How does a small protein grip a surface rich in leucine, isoleucine and aromatic side chains? Such groups offer few hydrogen bonds, so a partner must match their shape while also accommodating the polar atoms around them. That is the problem posed by this largely helical site on a DUF6973 domain-containing protein.

Target sequence: MNLFAVLKRVDFKNILKIIGIGLSRPHFIWPTIKATKDCISISTKNYGKLHHKNGRANAFRHAFWNYLIAKRCFKWQENEEVVLAWAKKVTDWHEDSFPNKKLPEAMDLHNNEVGRFIFEQNREKSEQEVIALLKQMTLESIKIDDSSTLTEYKNQMVHIL

The starting design is a 92-residue minibinder with three helices: MSSSSSSSSSSSSERERAVRLLLSSLDAFVEIVLDLFSDDDDDDSEAIEAFEKLLEAYHEKIMNGDASEDDIVELVALAAAYLLLMFHKFSE

Structure prediction before any mutation:
Amino acid sequence: MNLFAVLKRVDFKNILKIIGIGLSRPHFIWPTIKATKDCISISTKNYGKLHHKNGRANAFRHAFWNYLIAKRCFKWQENEEVVLAWAKKVTDWHEDSFPNKKLPEAMDLHNNEVGRFIFEQNREKSEQEVIALLKQMTLESIKIDDSSTLTEYKNQMVHIL
Amino acid sequence: MSSSSSSSSSSSSERERAVRLLLSSLDAFVEIVLDLFSDDDDDDSEAIEAFEKLLEAYHEKIMNGDASEDDIVELVALAAAYLLLMFHKFSE
């Protein structure tokens, strides 16, 4: 991987957007970066490389990522609405910047929303308790296809593979 | 910036500075950032620890009220570089 390959793939508007997001709430930057790194590490420890595919493990990673961003940022500004909006901005930026086919993108956005819901319902629980909860929800994840209506699965994880 | 709040140029100036620093930071830190995303799953590597300490130091300056505008611009650029390189790796 090299710098020019990265710069060629990402639309310049999305580079400007993430910079603008960061400048809007600098106190959330470090906890967001740490949460992102830890999310990948924990997803890898639990599921190996499977979380990079469009299966159940990918659903875990997306939900946990949104939860962990909100949880870690809450320490530095104890406002639920603010940290949830921040998690949404960052994870929406990711989906916009690294586009995918329609169904995988819909899956990812849906599971991102599930993660934010889990933070809302489980704010007082430890990160380890929420990891256990999300692992159970991952086992119960719903397989979807192009005929699926995602609003039928509100607050449930979904996957393609 | 506060004295020119009626002007749009200072907000645009910060963004332009952050973009330039991002591009130069990517060049300066390519080696470190690529180590973070090597096929090794070594989260405890010396390079990863150093990067985390750097970001935490900027964060502490922000929370203590000691961060300059340049500190904030650098933190934003470093974080953007990290996310862009990390997600580029996972999109392959």

None of these binders has been made or tested; all structures and binding effects are predictions. Each candidate is compared with the parent sequence, meaning the best design so far. Substitutions always refer to the binder.

The first candidate combines Ser7Leu and Phe37Gln, which basically push predicted binding nowhere. Loop position 7 stays clear of the target. On helix 1, Gln37 hydrogen-bonds to the backbone of target Met1, where phenylalanine had no steady contact, but binder His88 loses target Arg9. The parent stays.

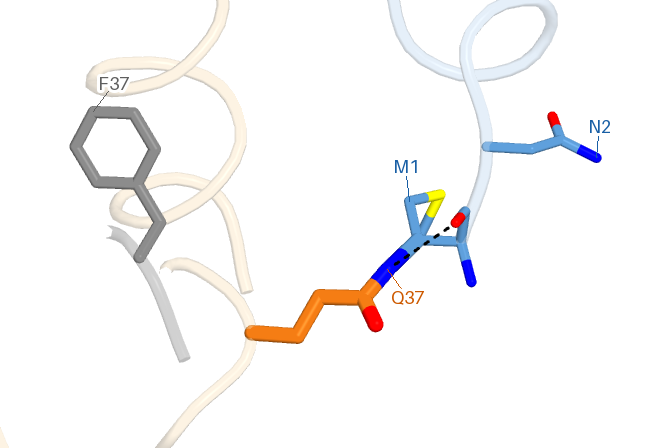
Phe37Gln near target Met1 and Asn2, with the old binder laid onto the new pose (old side chain gray, new orange, target residues blue). Throughout, dashed lines are the polar contacts of just the one model drawn; the description keeps to bonds found in a majority of the models.

The likely effect of Ile72Phe with Phe90Asn is that predicted binding gets much weaker. Both helix 3 positions keep their target partners, Pro26 for position 72 and Ile40 and His52 for position 90. However, helix 1 loses its packing on target Phe12 and Ile19, suggesting that the cost arises away from the substitutions.

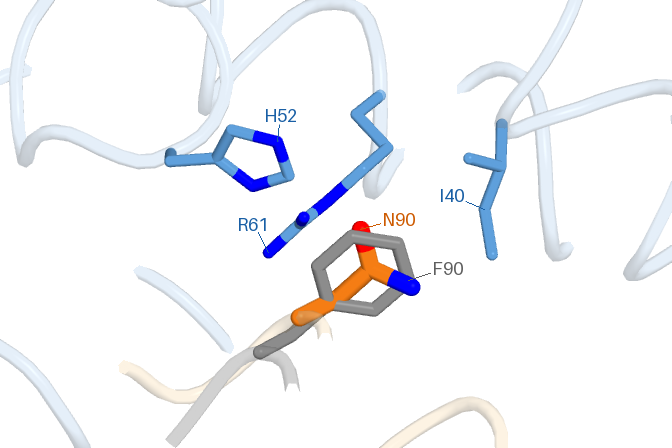
Phe90Asn with target Ile40, His52 and Arg61.

Ser25Ala with Leu26Tyr is expected to improve binding. The pose shifts: Leu26 lay against target Leu3, whereas Tyr26 covers Ile15, Leu16 and Ile19, and Ala25 now grazes Ile19. Binder Leu21 and Leu22 gain hydrophobic contacts as Ala18 and Val19 lose theirs. Helix 1 plausibly finds a better seat, and this candidate becomes the parent.

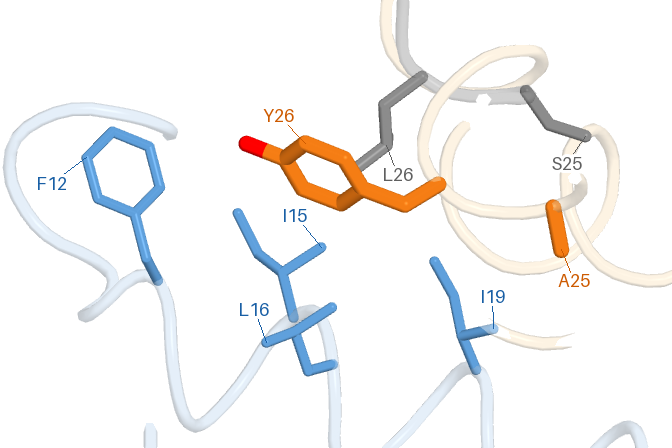
Leu26Tyr and Ser25Ala beside target Phe12, Ile15, Leu16 and Ile19, with the old binder laid onto the new pose.

The Leu34Tyr, Asp44Glu variant is predicted to bind about as well as the parent, which is retained. Tyrosine gives up leucine's contact with target Phe4, while either acid at 44 only brushes target Met1. The Phe4 contact seems dispensable here.

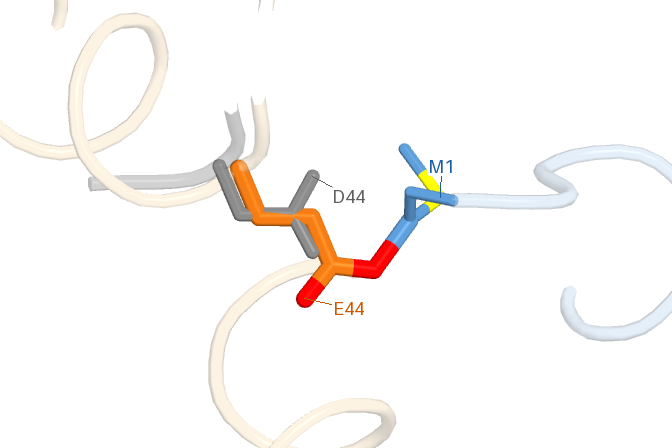
Asp44Glu near target Met1.

With Phe37Gln, Phe87Tyr and Phe90Gln, the binder is predicted to hold the target more tightly. Gln37 still packs on target Phe4 and adds hydrogen bonds to the backbone of Met1 and Leu3. On helix 3, Tyr87 trades some of phenylalanine's packing for a hydrogen bond to target His94, while Gln90 largely releases target Ile40 and His52. The new polar bonds may outweigh the lost packing, though no single substitution can be credited. All three enter the parent.

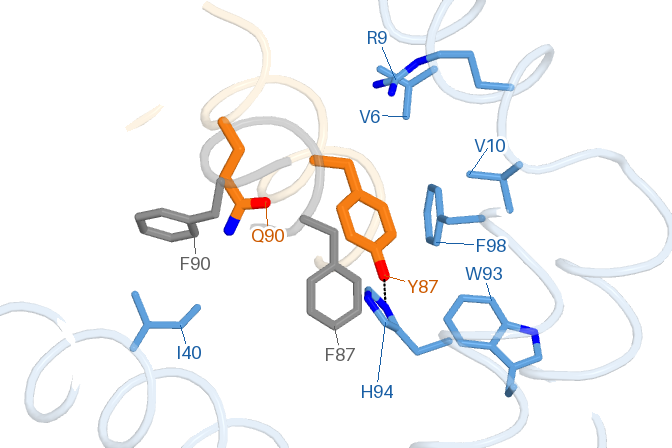
Phe87Tyr and Phe90Gln with target Ile40, Trp93, His94 and Phe98.

Together, His59Phe, Met63Ile and Leu83Pro push modelled binding sharply downward. The two helix 2 positions keep their contacts, including target Trp76, but Pro83 loses leucine's hold on target Trp93. Proline lacks a backbone NH and may distort helix 3. Binder Gln37 also loses both backbone bonds.

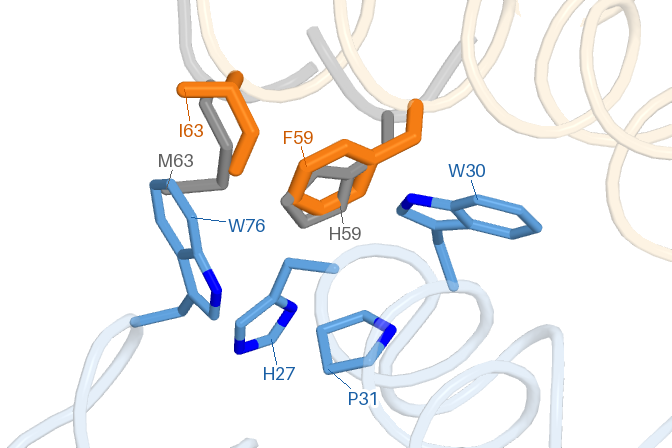
His59Phe and Met63Ile by target His27, Trp30, Pro31 and Trp76.

The likely effect of Val76Ser, Leu83Lys and Leu84Thr is a large drop in computed affinity, and no reliable pose emerges. In the parent, Val76 meets target Ile19, Gly22 and Leu23, Leu83 meets Trp93, and Leu84 meets Leu7. Making all three polar probably strips helix 3 of too much hydrophobic surface.

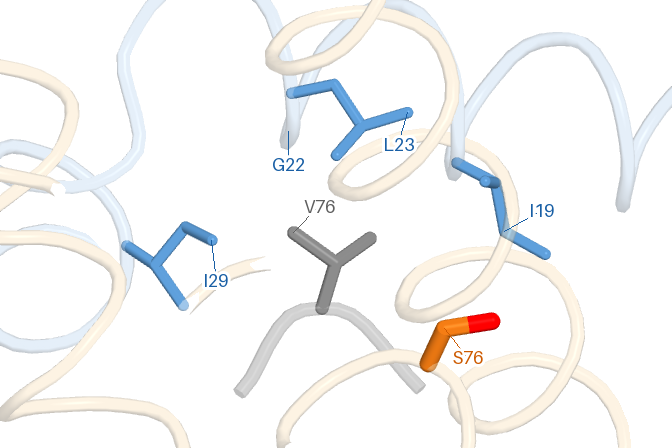
Val76Ser, laid onto the earlier pose, with target Ile19, Gly22, Leu23 and Ile29.

His59Asp, Leu84Trp and His88Ser are expected to weaken binding. Asp59 hydrogen-bonds to target Trp76 but loses Pro31, and Trp84 moves from target Leu7 to Val6. Little Ser88 abandons histidine's packing on the target's first three residues and its bond to the Asn2 backbone. New hydrogen bonds, including binder Ser91 to target Arg9, apparently cannot compensate.

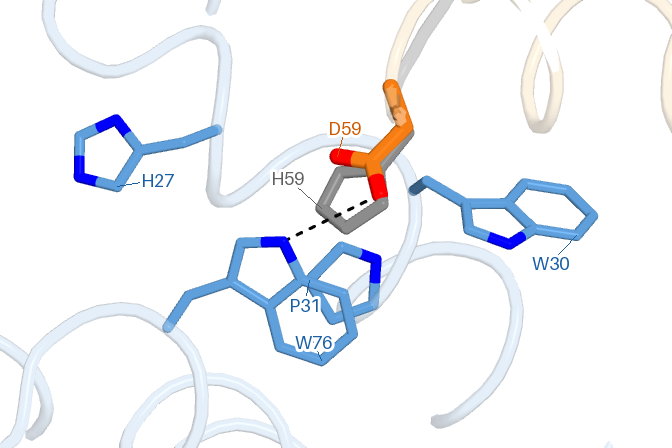
His59Asp with target His27, Trp30, Pro31 and Trp76.

The Leu55Met, His59Phe variant is predicted to bind far less tightly than the parent. Met55 keeps target Trp30 and Ile33, and Phe59 adds target His27 to histidine's partners, so local contacts do not explain the drop. Farther away, binder Phe29 loses target Leu7 and Gln37 loses its backbone bonds.

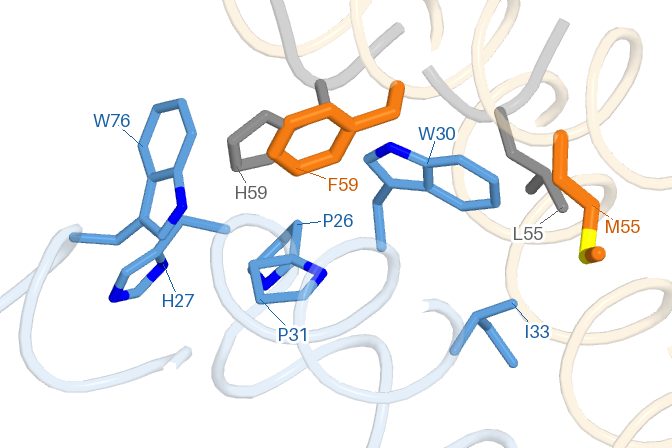
His59Phe and Leu55Met among target His27, Trp30, Ile33 and Trp76.

Carrying Ser5Gly and Val76Ala, the binder has about the same computed affinity, and the parent stands. Loop position 5 makes no steady contact either way. Ala76 keeps target Leu23 while releasing Ile19 and Gly22, so a smaller nonpolar group appears sufficient.

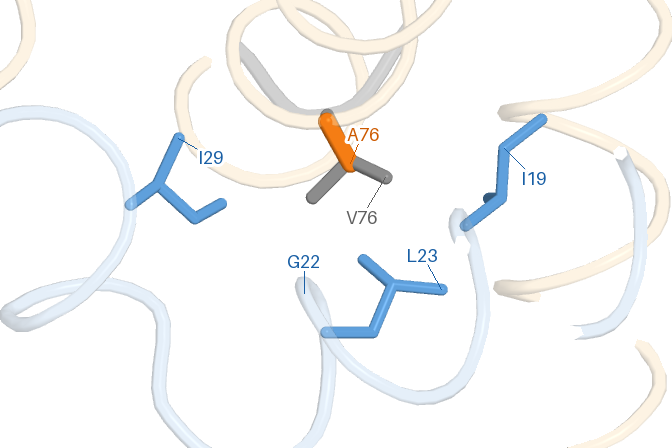
Val76Ala facing target Ile19, Gly22, Leu23 and Ile29.

Basically, Leu22Ile with Leu83Pro sends predicted binding steeply down. Leu22 packed on target Leu16, Ile19 and Leu23, which isoleucine, branched closer to the backbone, only skims. Pro83 again loses target Trp93 and may disturb its helix. Either change could be responsible.

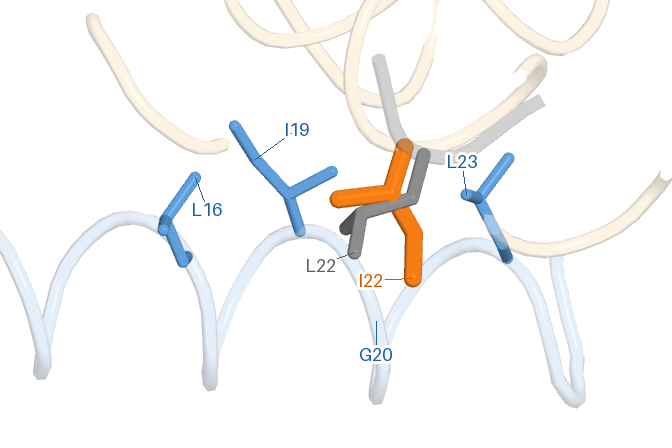
Leu22Ile beside target Leu16, Ile19, Gly20 and Leu23.

The likely effect of Glu52Ala, Met63Lys and Val76Asn is that modelled binding gets far weaker, with no dependable pose. Alanine cannot form Glu52's salt bridge to target Lys37. Lysine brings a charge to where methionine met target Trp76, and asparagine puts an amide in valine's nonpolar seat, both potentially costly to bury.

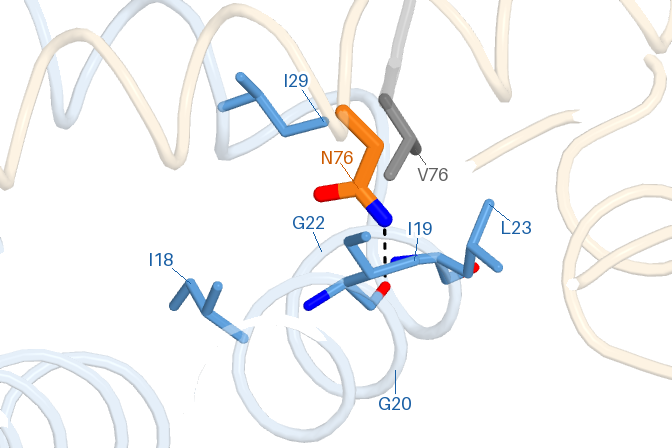
Val76Asn with target Ile19, Gly22, Leu23 and Ile29.

Leu22Lys with Val76Trp is expected to weaken binding greatly. Lys22 keeps none of leucine's contacts. The tryptophan reaches target Ile18 and Ile29 but leaves Leu23, the pose shifts, and binder Tyr26 loses target Leu16 and Ile19. Charge, bulk or both may be prying helix 1 away.

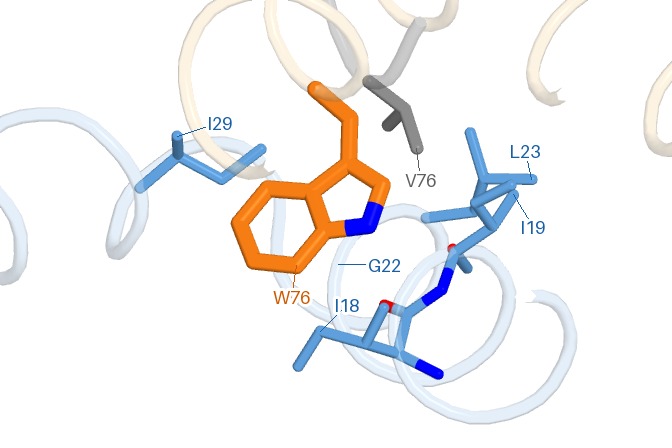
Val76Trp against target Ile18, Ile19, Gly22 and Ile29.

In computed affinity, the Leu22Met, Leu34Met, Ala79Val variant should roughly match the parent, which remains in place. Met22 keeps target Leu16 and Ile19, and Met34 keeps Phe4. Val79 packs on target Ile29 and Ile33, which alanine hardly reached, but binder Tyr87 loses target His94. Gains and losses may cancel.

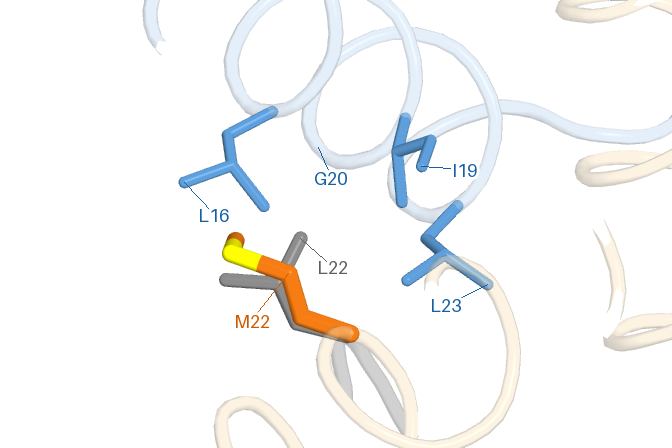
Leu22Met by target Leu16, Ile19 and Leu23.

With Tyr26Gln and Leu75Glu, modelled affinity is about level, so neither is kept. Gln26 retains only target Leu16, while Glu75 still packs on target Pro26 and Ile29, presumably through its methylene groups. Binder Phe29 picks up target Phe12. The tyrosine ring therefore seems replaceable in this setting.

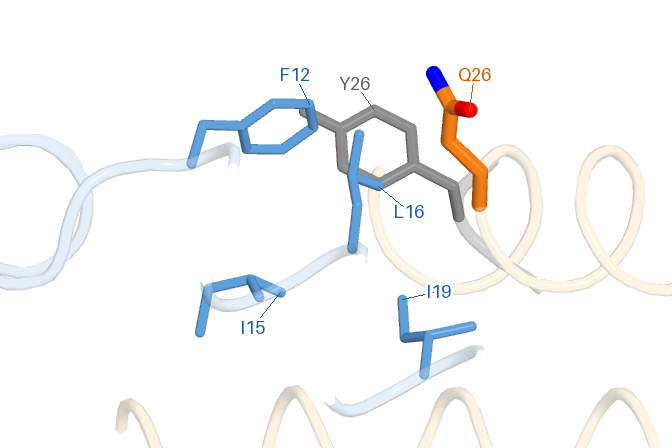
Tyr26Gln near target Phe12, Ile15, Leu16 and Ile19.

Leu55Met with Met63Ile pushes predicted binding downward. Both keep their target partners, Trp30 and Ile33 for 55 and Trp76 for 63, leaving no clear local explanation. The drop is smaller than when Leu55Met accompanied His59Phe, which hints that phenylalanine at 59 is costlier than isoleucine at 63.

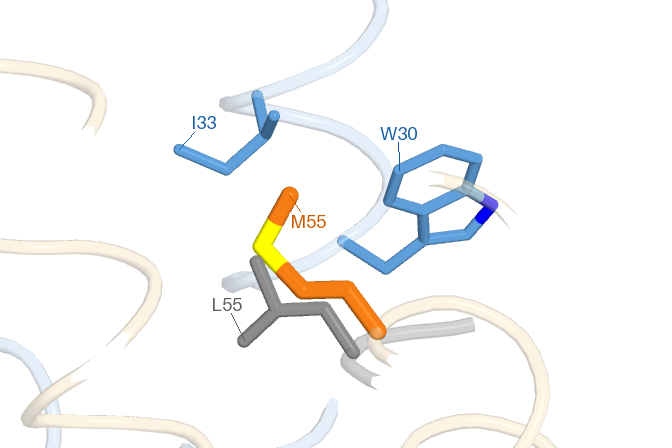
Leu55Met with target Trp30 and Ile33.

The likely effect of Leu36Pro, Glu52Lys and Leu83Ile is that predicted binding gets much weaker, in a different pose. Pro36, within helix 1, loses target Leu3. Lys52 keeps target Trp30 but forfeits the salt bridge to Lys37, whose charge it now shares. Ile83 adds target Thr36, Trp65 and His94 to Trp93, apparently without making up the loss.

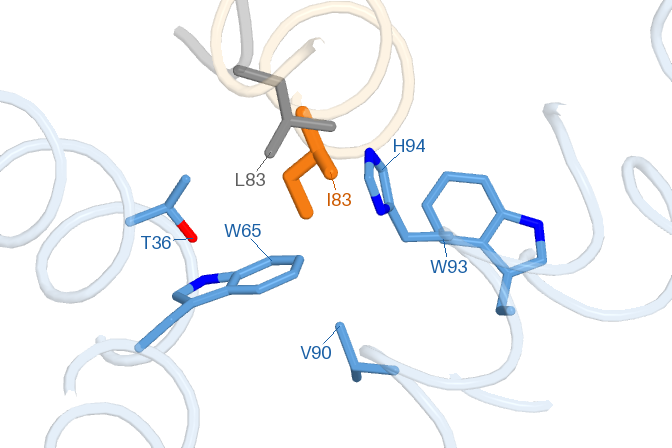
Leu83Ile among target Thr36, Trp65, Trp93 and His94, with the old binder laid onto the new pose.

Leu22Met with Glu56Leu is expected to leave binding about as it is, and the parent is unchanged. Met22 holds only target Leu16. Leu56 rests on target Trp30 just as glutamate did, suggesting that this contact needs no charge.

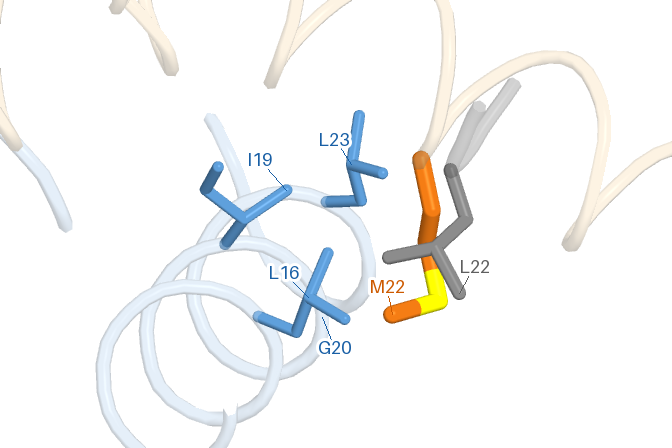
Leu22Met alongside target Leu16, Ile19, Gly20 and Leu23.

The best design overall carries Ser25Ala, Leu26Tyr, Phe37Gln, Phe87Tyr and Phe90Gln. It is predicted to bind far better than the starting design, through a confidently modelled interface.

Final sequence: MSSSSSSSSSSSSERERAVRLLLSAYDAFVEIVLDLQSDDDDDDSEAIEAFEKLLEAYHEKIMNGDASEDDIVELVALAAAYLLLMYHKQSE

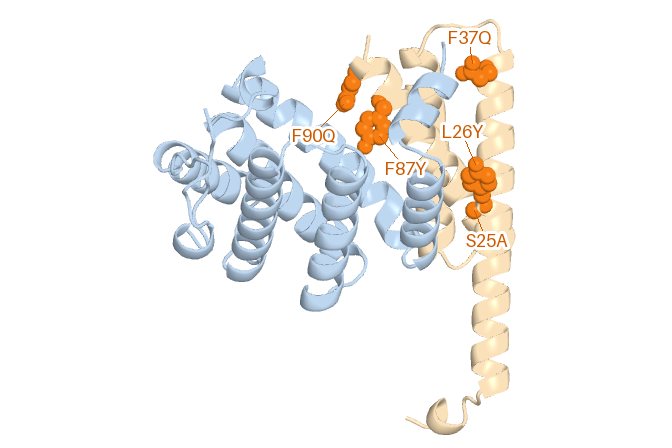
The whole final complex, with the target pale blue, the binder pale orange and side chains that differ from the start as orange spheres.

For this target, the predictions favor a broad nonpolar face with a few polar anchors. Binder Leu22, Tyr26 and Val76 cover the target patch from Ile15 to Leu23. Position 22 suits leucine or methionine, 26 tolerates glutamine, and 76 suits a small nonpolar side chain. Binder Leu55, His59 and Met63 meet target Trp30, Ile33 and Trp76, while Leu83 and Leu84 meet target Trp93 and Leu7. Every candidate altering 55, 59, 63 or 83 fares worse, although always with other substitutions present.

The favored polar anchors are binder Gln37 and His88 on the target's N-terminal backbone, and Glu52 opposite target Lys37. Tyr87 also bonds to target His94, but that bond can be lost without an evident net cost. The predictions argue against proline inside the helices, lysine at 22, 52, 63 or 83, and polar or bulky groups at 76. Extra local contacts help little if the rest of the interface loosens.